Side-chain replacements in a minibinder against a bacterial DUF5063 protein

The starting design is an 80-residue minibinder that lays its second and third helices, and the loop between them, against a bacterial DUF5063 domain-containing protein.

Target sequence: MNRSQAIAAAEHFLATVWGEKLPSDEALLSALDRLVAAYHETPHGDATDAEIDAPRQDGPSLYKQVAERFPAYGYYPVADPTKSLDDALMTADAIDDLADLTLDMREVLWFAENVSIDDAHFAFRLHHFHWGQHARELAIFLCGRLWG

Starting design: GLEITPELVEKFKEVVKELSGLSENEFLRKTSKMLYDYLLEDSGRGGIYNYPFTSDERIAQYRMVKLLIKLYREYKAENA

This is the structural model for those sequences.
Amino acid sequence: MNRSQAIAAAEHFLATVWGEKLPSDEALLSALDRLVAAYHETPHGDATDAEIDAPRQDGPSLYKQVAERFPAYGYYPVADPTKSLDDALMTADAIDDLADLTLDMREVLWFAENVSIDDAHFAFRLHHFHWGQHARELAIFLCGRLWG
Amino acid sequence: GLEITPELVEKFKEVVKELSGLSENEFLRKTSKMLYDYLLEDSGRGGIYNYPFTSDERIAQYRMVKLLIKLYREYKAENA
Repeated sequence: MNRSQAIAAAEHFLATVWGEKLPSDEALLSALDRLVAAYHETPHGDATDAEIDAPRQDGPSLYKQVAERFPAYGYYPVADPTKSLDDALMTADAIDDLADLTLDMREVLWFAENVSIDDAHFAFRLHHFHWGQHARELAIFLCGRLWG
Repeated sequence: GLEITPELVEKFKEVVKELSGLSENEFLRKTSKMLYDYLLEDSGRGGIYNYPFTSDERIAQYRMVKLLIKLYREYKAENA
């Protein structure tokens, strides 16, 4: 089967998070690392000119599903390393991280299956400034849980 | 602001001219972030770190970046 690294990583992430068995923290960390690595290997795709939208998704419902599935996850501190130490601290949400990543990776796979691999790559790279930050912040949170 | 109006298209042409010196990858990275910040601020949710982007905002961003890169390529071809 001809599959891109982005599509394979997105499939693996969704299978890890939403599979029948809950992932360990280490399995989830590994899935996040695969996504980030795949970004660097994925070219910008030439999205089709046609006005084709991915289907709407119910974000609030998904957030509740993630919260129910991962009751040990919640808010955690993050820092913006580009700001002064006095201004850097913010609050992230592991539930939101997983929900946002799920929405993005489902969109990527929808384009791969229904439009083209190029459209999937375009979506994957388009959203990376956001999902990539959340994936990396969540990965550090998971490292803390595993080795902190 | 979720619709691509004729007024927005004219603003996009200005953005393309301003950013025409960027490579295609740099242009895409910059405009994706600019549109995210615009849409998040427009929704009134810019004050909460990692607040979720709605499906309507995701669709709008996707359409707007597709238009921006199309305009960028047309501009570069005409000014090559």

The binder's second helix rests on target H44, F122, F129 and H130. Its third helix covers target F111, F122 and L126 and meets charged side chains nearby, most of them acidic. The connecting loop reaches toward target V78, M90 and E137.

All structures and binding changes here are computer predictions, with no laboratory measurement behind them. Each design is compared with the working design, meaning the best one so far, which at first is the starting design. Replacements are always in the binder, and target residues are marked as such.

1. Problem: Would Y49M+Y62L hurt how this binder sticks? Y49, in the loop, touches target V78, M90 and A92 and hydrogen-bonds to target Q133 and E137. Y62, on the third helix, lies against target F111, F122, A123 and L126 and hydrogen-bonds to target D119. Solution: No, the prediction shows no real effect, and the pair is not kept. M49 makes no lasting contact. L62 retains target F111, F122 and L126, while binder K66 forms a salt bridge with target D119, which may make up for what is lost.

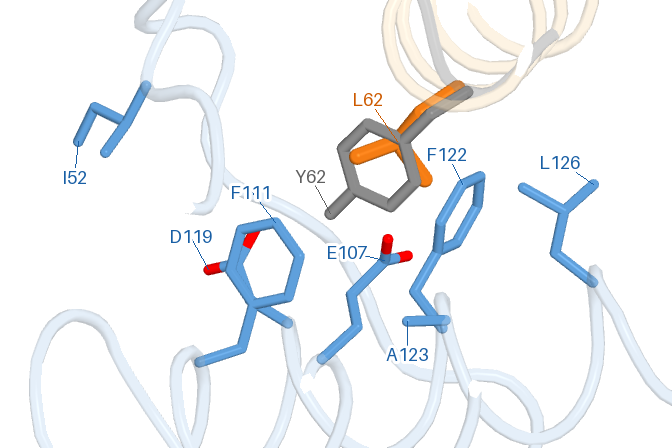
Y62L near target F111, D119, F122 and L126, with the old side chain gray, the new one orange and target residues blue. Only one of the repeated predictions is pictured each time, with dashes for its possible hydrogen bonds; the description keeps to bonds found in a majority of the models.

2. Problem: What's the binding verdict on K70R? K70, on the third helix, only grazes target D49. Solution: Indifferent, with no real change predicted, so lysine stays. Arginine finds no stable partner, and exchanging positive side chains at the rim of the interface probably matters little.

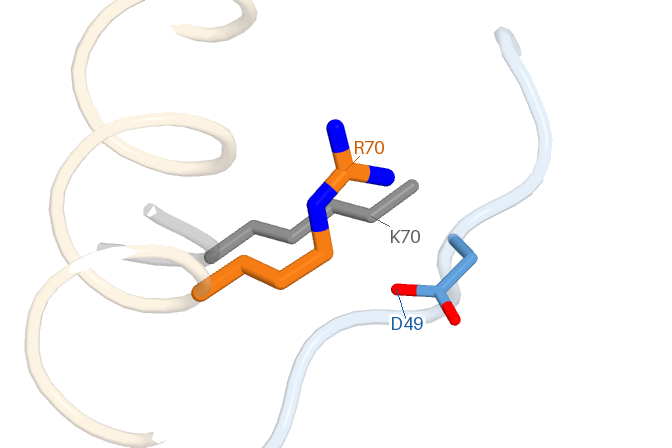
K70R beside target D49.

3. Problem: Is the effect of Y49S on affinity positive, negative or null? It removes the loop tyrosine that rests on target V78, M90 and A92 and hydrogen-bonds to target Q133 and E137. Solution: Null, as computed, and the working design is unchanged. Serine, like methionine before it, has no steady hold on the target. Despite its extensive contacts, the tyrosine seems to contribute little.

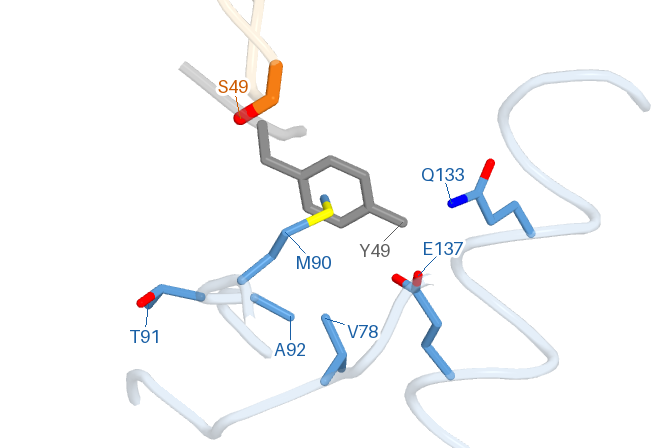
Y49S with target V78, M90, A92, Q133 and E137.

4. Problem: Does Y36F affect how the binder binds? Y36, on the second helix, leans on target F129 and H130. Solution: It doesn't appear to in the prediction, so tyrosine remains. Phenylalanine touches the same residues, suggesting that the ring makes this contact without needing the hydroxyl.

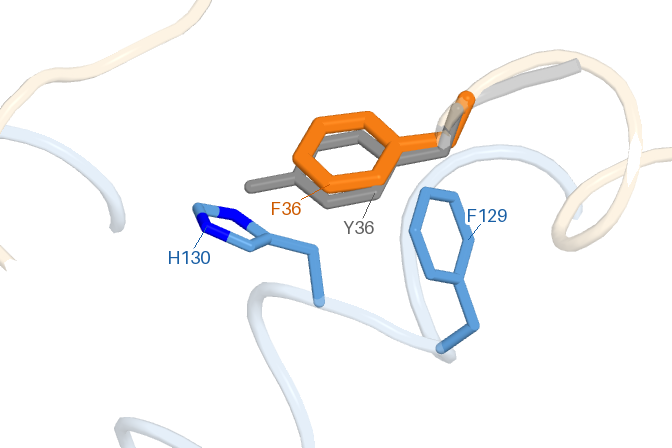
Y36F next to target F129 and H130.

5. Problem: True or false: would R58Y favor binding relative to the working design? R58, on the third helix, forms a salt bridge with target D104. Solution: False; it is predicted to disfavor binding and is dropped. Tyrosine touches target R56 and H127 and hydrogen-bonds to target H130, but the salt bridge is gone. Binder D56 also loses its bridge to target R56, and binder S55 its hydrogen bond to the backbone of target Q57. A neutral ring is apparently a poor substitute for a positive charge here.

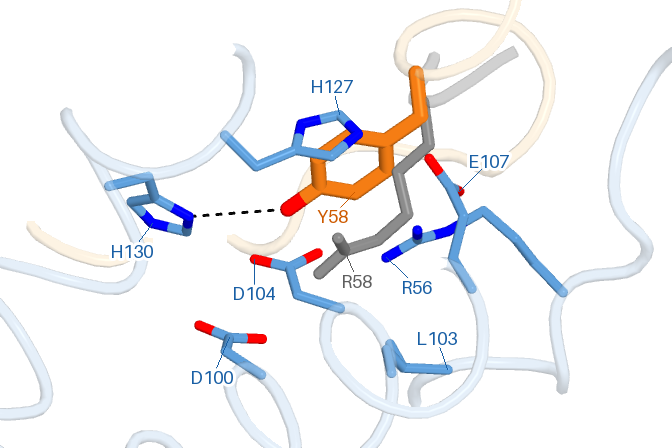
R58Y among target R56, D104, E107, H127 and H130.

6. Problem: Would R29D hurt the binder's hold on the target? R29, on the second helix, sits close to target R125, which is also positive. Solution: No, it is actually predicted to help, and R29D enters the working design. Aspartate forms a salt bridge with target R125 and a hydrogen bond with target Y39, while binder N25 gains contacts with target P43, R125 and the H44 backbone. Relief of charge repulsion is a likely reason, perhaps aided by the new pairing.

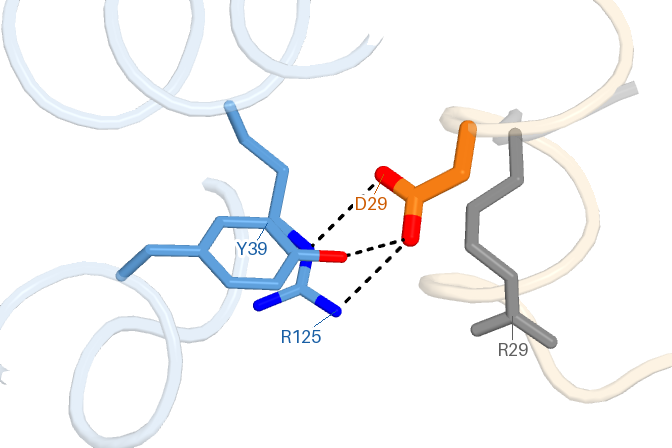
R29D with target Y39 and R125.

7. Problem: What's the verdict on E24T+D29Y, both on the second helix? E24 hydrogen-bonds to target H44 and lies near the like charge of target D46, while D29 pairs with target Y39 and R125. Solution: Indifferent: predicted binding is about the same, and neither is adopted. T24 still touches target H44, Y29 rests on target F129, and binder N25 gains a hydrogen bond to target R125. Removing arginine from position 29 may matter more than making a salt bridge there, though these replacements could also be offsetting each other.

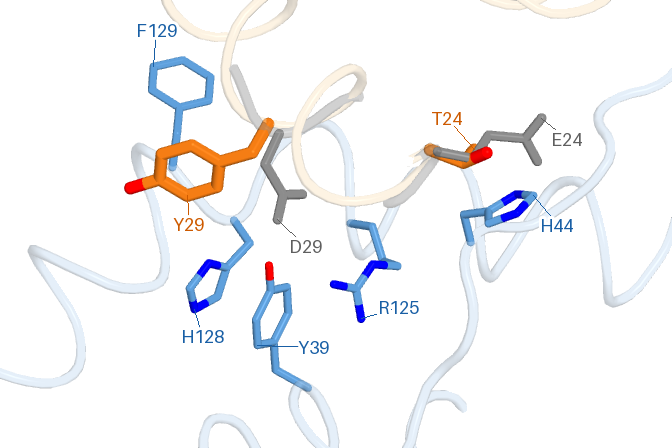
E24T+D29Y with target Y39, H44, R125 and F129.

8. Problem: Is L28R positive, negative or null for affinity? L28, on the second helix, nestles among target H44, F122, R125 and L126. Solution: Null in the prediction, so leucine stays. Arginine keeps target H44 and F122 and hydrogen-bonds to the backbone of target H44 and G45. It gives up target R125 and L126, however, and binder E24 lets go of target H44. The gains and losses plausibly cancel.

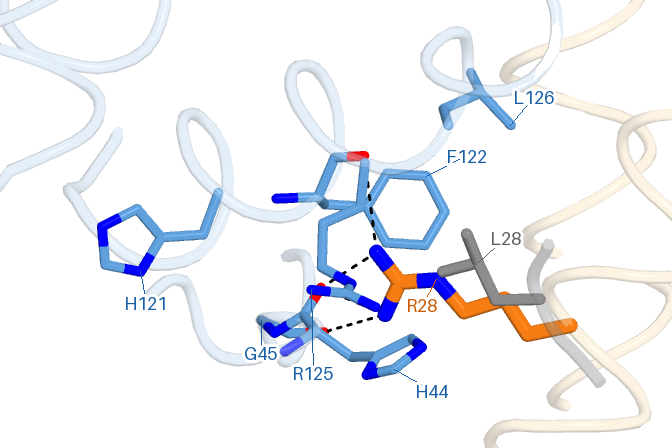
L28R among target H44, G45, F122, R125 and L126.

9. Problem: Does Y62R affect binding? Y62 covers target F111, F122, A123 and L126 and hydrogen-bonds to target D119. Solution: It seems to: predicted binding improves, and Y62R joins R29D in the working design. Arginine still lies against target F111, F122 and L126, and now forms a salt bridge with target D119. Its long stem probably supplies the packing that tyrosine or leucine offers, while its tip adds a charge both lack.

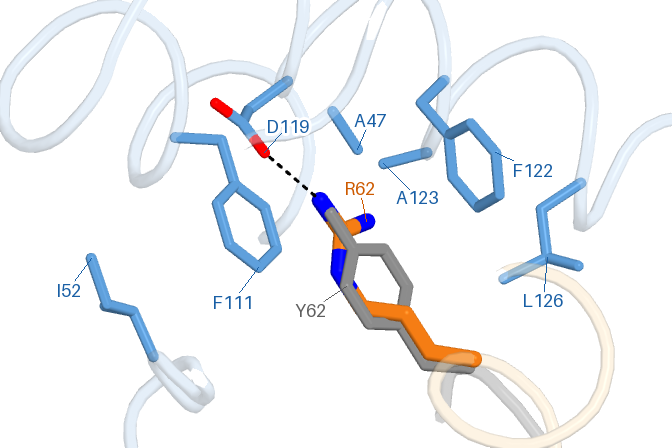
Y62R with target F111, D119, F122 and L126.

10. Problem: True or false: would R62Q favor binding over the working design? R62 spans target F111, F122 and L126 and pairs with target D119. Solution: False; it is expected to disfavor binding, and arginine is retained. Glutamine touches target L126 and hydrogen-bonds to the backbone of target I52, but loses the aromatic contacts and the salt bridge. This fits a position that rewards packing and charge together.

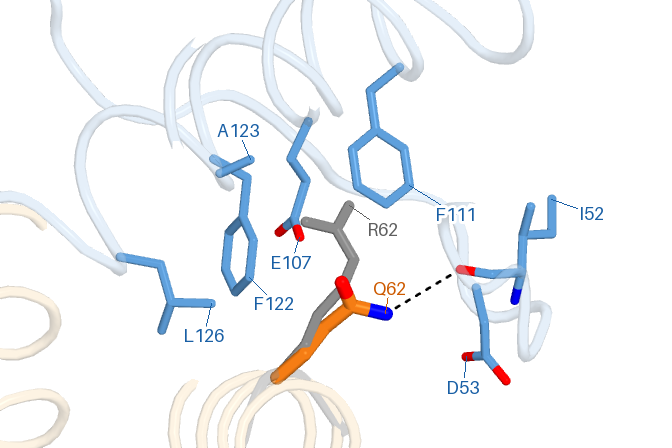
R62Q near target I52, F111, F122 and L126.

11. Problem: Would D29E hurt how the binder sticks? D29 has a hydrogen bond to target Y39 and a salt bridge to target R125. Solution: Yes, it's predicted to hurt, so aspartate stays. Glutamate preserves those interactions and even adds a hydrogen bond to target H128, so the contacts don't explain the result. Greater flexibility might carry a cost, but size alone is an unlikely cause, since tyrosine is tolerated alongside E24T.

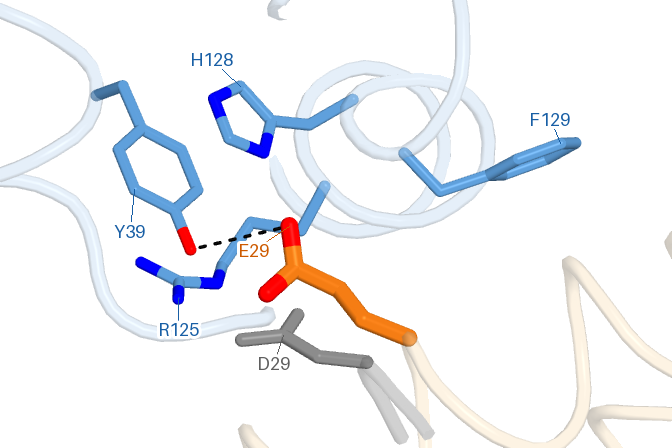
D29E with target Y39, R125 and H128.

12. Problem: What's the binding verdict on R58G? In the working design, R58 forms salt bridges with target D104 and E107 and hydrogen-bonds to target H127. Solution: Unfavorable: weaker binding is predicted, and the replacement is set aside. Glycine has no side chain to reach these partners, and binder S55 loses hold of target R56 and Q57. Binder F53 picks up target H127 and H130, apparently without making up for the missing charge. Glycine may also loosen the helix.

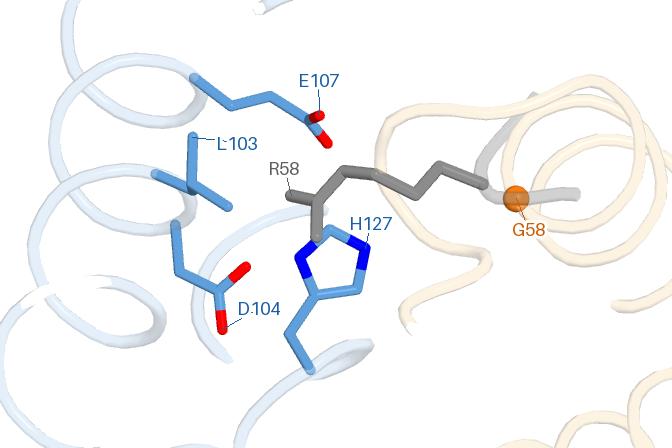
R58G with target L103, D104, E107 and H127.

13. Problem: Is the effect of N25W on affinity positive, negative or null? N25, on the second helix, touches target P43 and R125 and hydrogen-bonds to the backbone of target H44. Solution: Negative, as modelled, so asparagine remains. Tryptophan lies against target P43 and H44 but loses the hydrogen bond and the contact with target R125. A small amide probably suits this stretch of target backbone better than a bulky ring does.

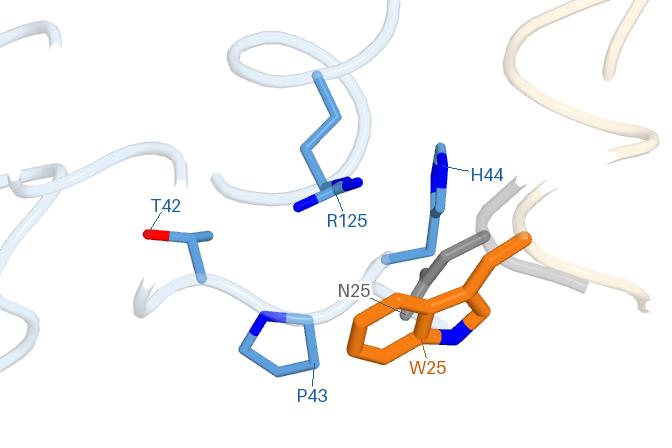
N25W beside target P43, H44 and R125.

14. Problem: Does Y51K change how the binder binds? Y51 sits in the loop and has no consistent contact with the target. Solution: It doesn't appear to by this computation, and it is not carried forward. Lysine makes no lasting contact either, which likely explains why the added charge goes unnoticed.

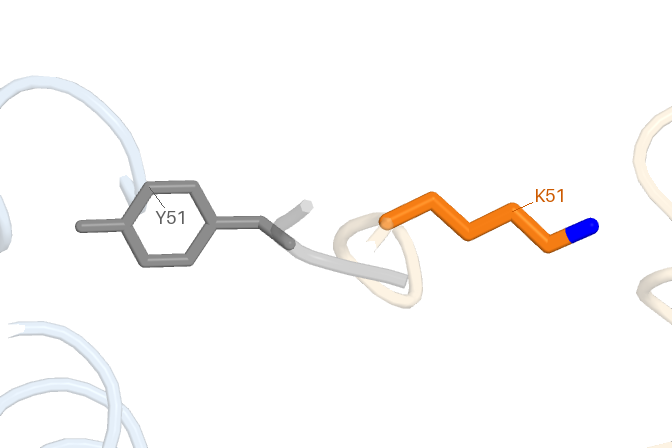
Y51K, with the old binder laid onto the new pose and no target residue close enough to draw.

15. Problem: True or false: would L28F+L35V favor binding relative to the working design? Both lie on the second helix, where L28 now touches target H44, F122 and R125, and L35 has no regular target partner. Solution: True, according to the prediction, and both enter the working design. F28 keeps those neighbors and also reaches target L126, while V35 stays out of contact. Binder I69 gains target H44, although binder S32 loses contact with target F129 and a hydrogen bond to the backbone of target L126. Fuller packing by the ring is a plausible reason, but neither replacement is tested alone, so the credit belongs to the pair.

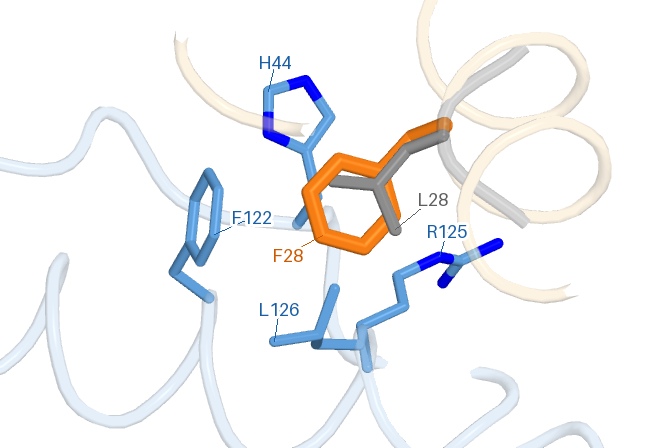
L28F among target H44, F122, R125 and L126.

16. Problem: Would K33Y+R58H hurt binding? K33, on the second helix, rests on target F129. R58 touches target L103, hydrogen-bonds to target H127 and bridges to target D104 and E107. Solution: Yes, the pair is predicted to hurt and is left behind. Y33 still meets target F129, but H58 retains only its packing against target H127. Histidine is shorter than arginine and mostly uncharged, so the lost salt bridges are the likely cause, in line with the other replacements at 58. A contribution from K33Y cannot be excluded.

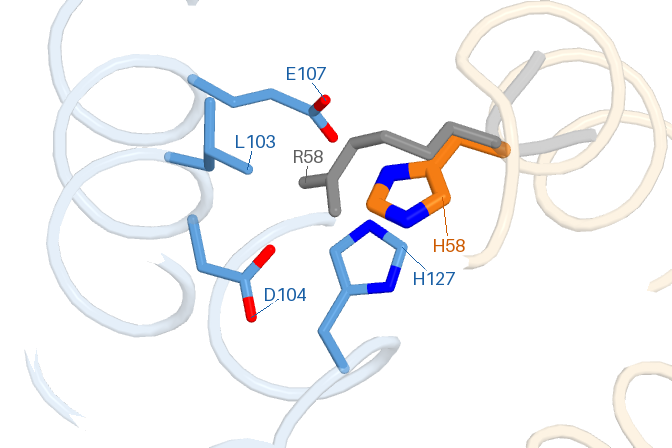
R58H with target L103, D104, E107 and H127.

17. Problem: What's the verdict on D42E? D42 is on the second helix and makes no steady contact with the target. Solution: Indifferent: computed binding is about the same, so aspartate stays. Glutamate keeps the charge and likewise finds no partner, presumably leaving the target little to respond to.

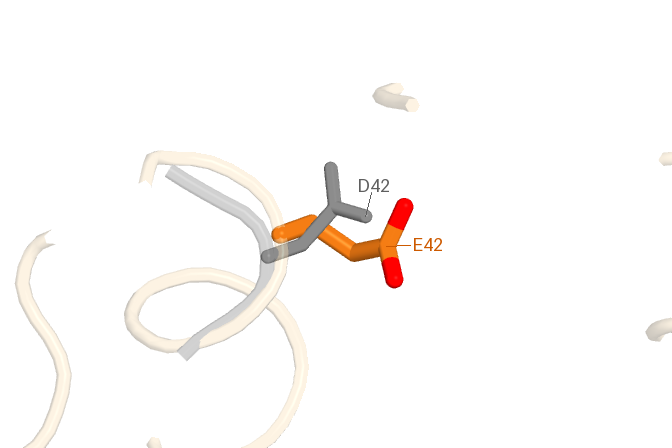
D42E, with no target residue near enough to be shown.

18. Problem: Is Y51A positive, negative or null for affinity? It trims a loop tyrosine that has no stable target contact. Solution: Null, as predicted, and the working design stands. Alanine also stays clear of the target. Nearby, binder N50 gains a hydrogen bond to target H134 as binder Y49 loses touch with it. Together with Y51K, this suggests that the side chain at 51 matters little to the interface.

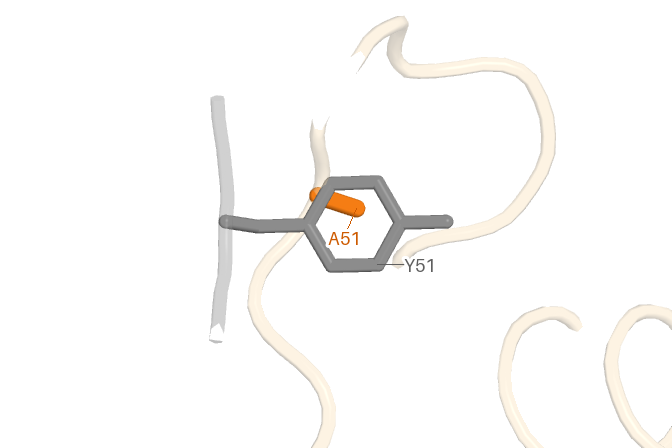
Y51A, with no target residue within drawing range.

The best design of the series is design 15, which carries L28F+R29D+L35V+Y62R. Its predicted binding is far better than that of the starting design, and its interface is modelled with confidence.

Final design: GLEITPELVEKFKEVVKELSGLSENEFFDKTSKMVYDYLLEDSGRGGIYNYPFTSDERIAQRRMVKLLIKLYREYKAENA

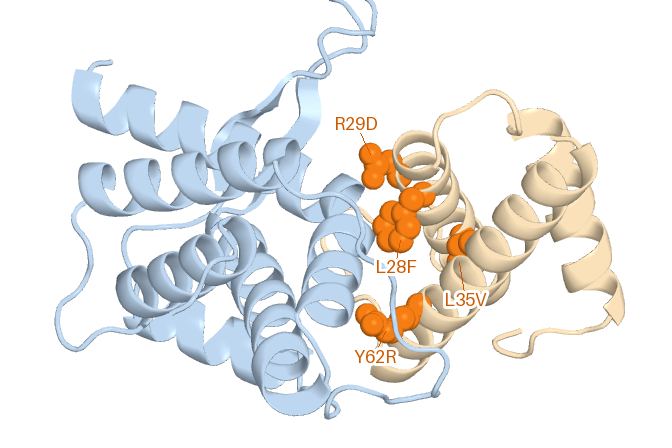
The whole final complex, with the target pale blue, the binder pale orange and the side chains of L28F+R29D+L35V+Y62R as orange spheres.

For this target, the predictions favor hydrophobic packing around target F122 and L126, bordered by well-matched charges. On the third helix, they favor arginine at 58, facing target D104 and E107, and arginine at 62, lying along target F111, F122 and L126 and pairing with target D119. On the second helix, they favor a small hydrogen-bonding asparagine at 25 and aspartate at 29, although tyrosine at 29 does about as well when combined with E24T. Phenylalanine at 28 is favored in company with valine at 35. Binder D56, R63, V65, K66 and R73 also line the modelled interface, but their importance is untested.

The predictions argue against a positive charge at 29 beside target R125, and against assuming that glutamate can stand in for aspartate there. They also disfavor giving up the arginine at 58, putting glutamine at 62 or placing a bulky tryptophan at 25. The replacements tried at 36, 42, 49, 51 and 70 leave predicted binding about the same, so those positions appear to offer the most freedom.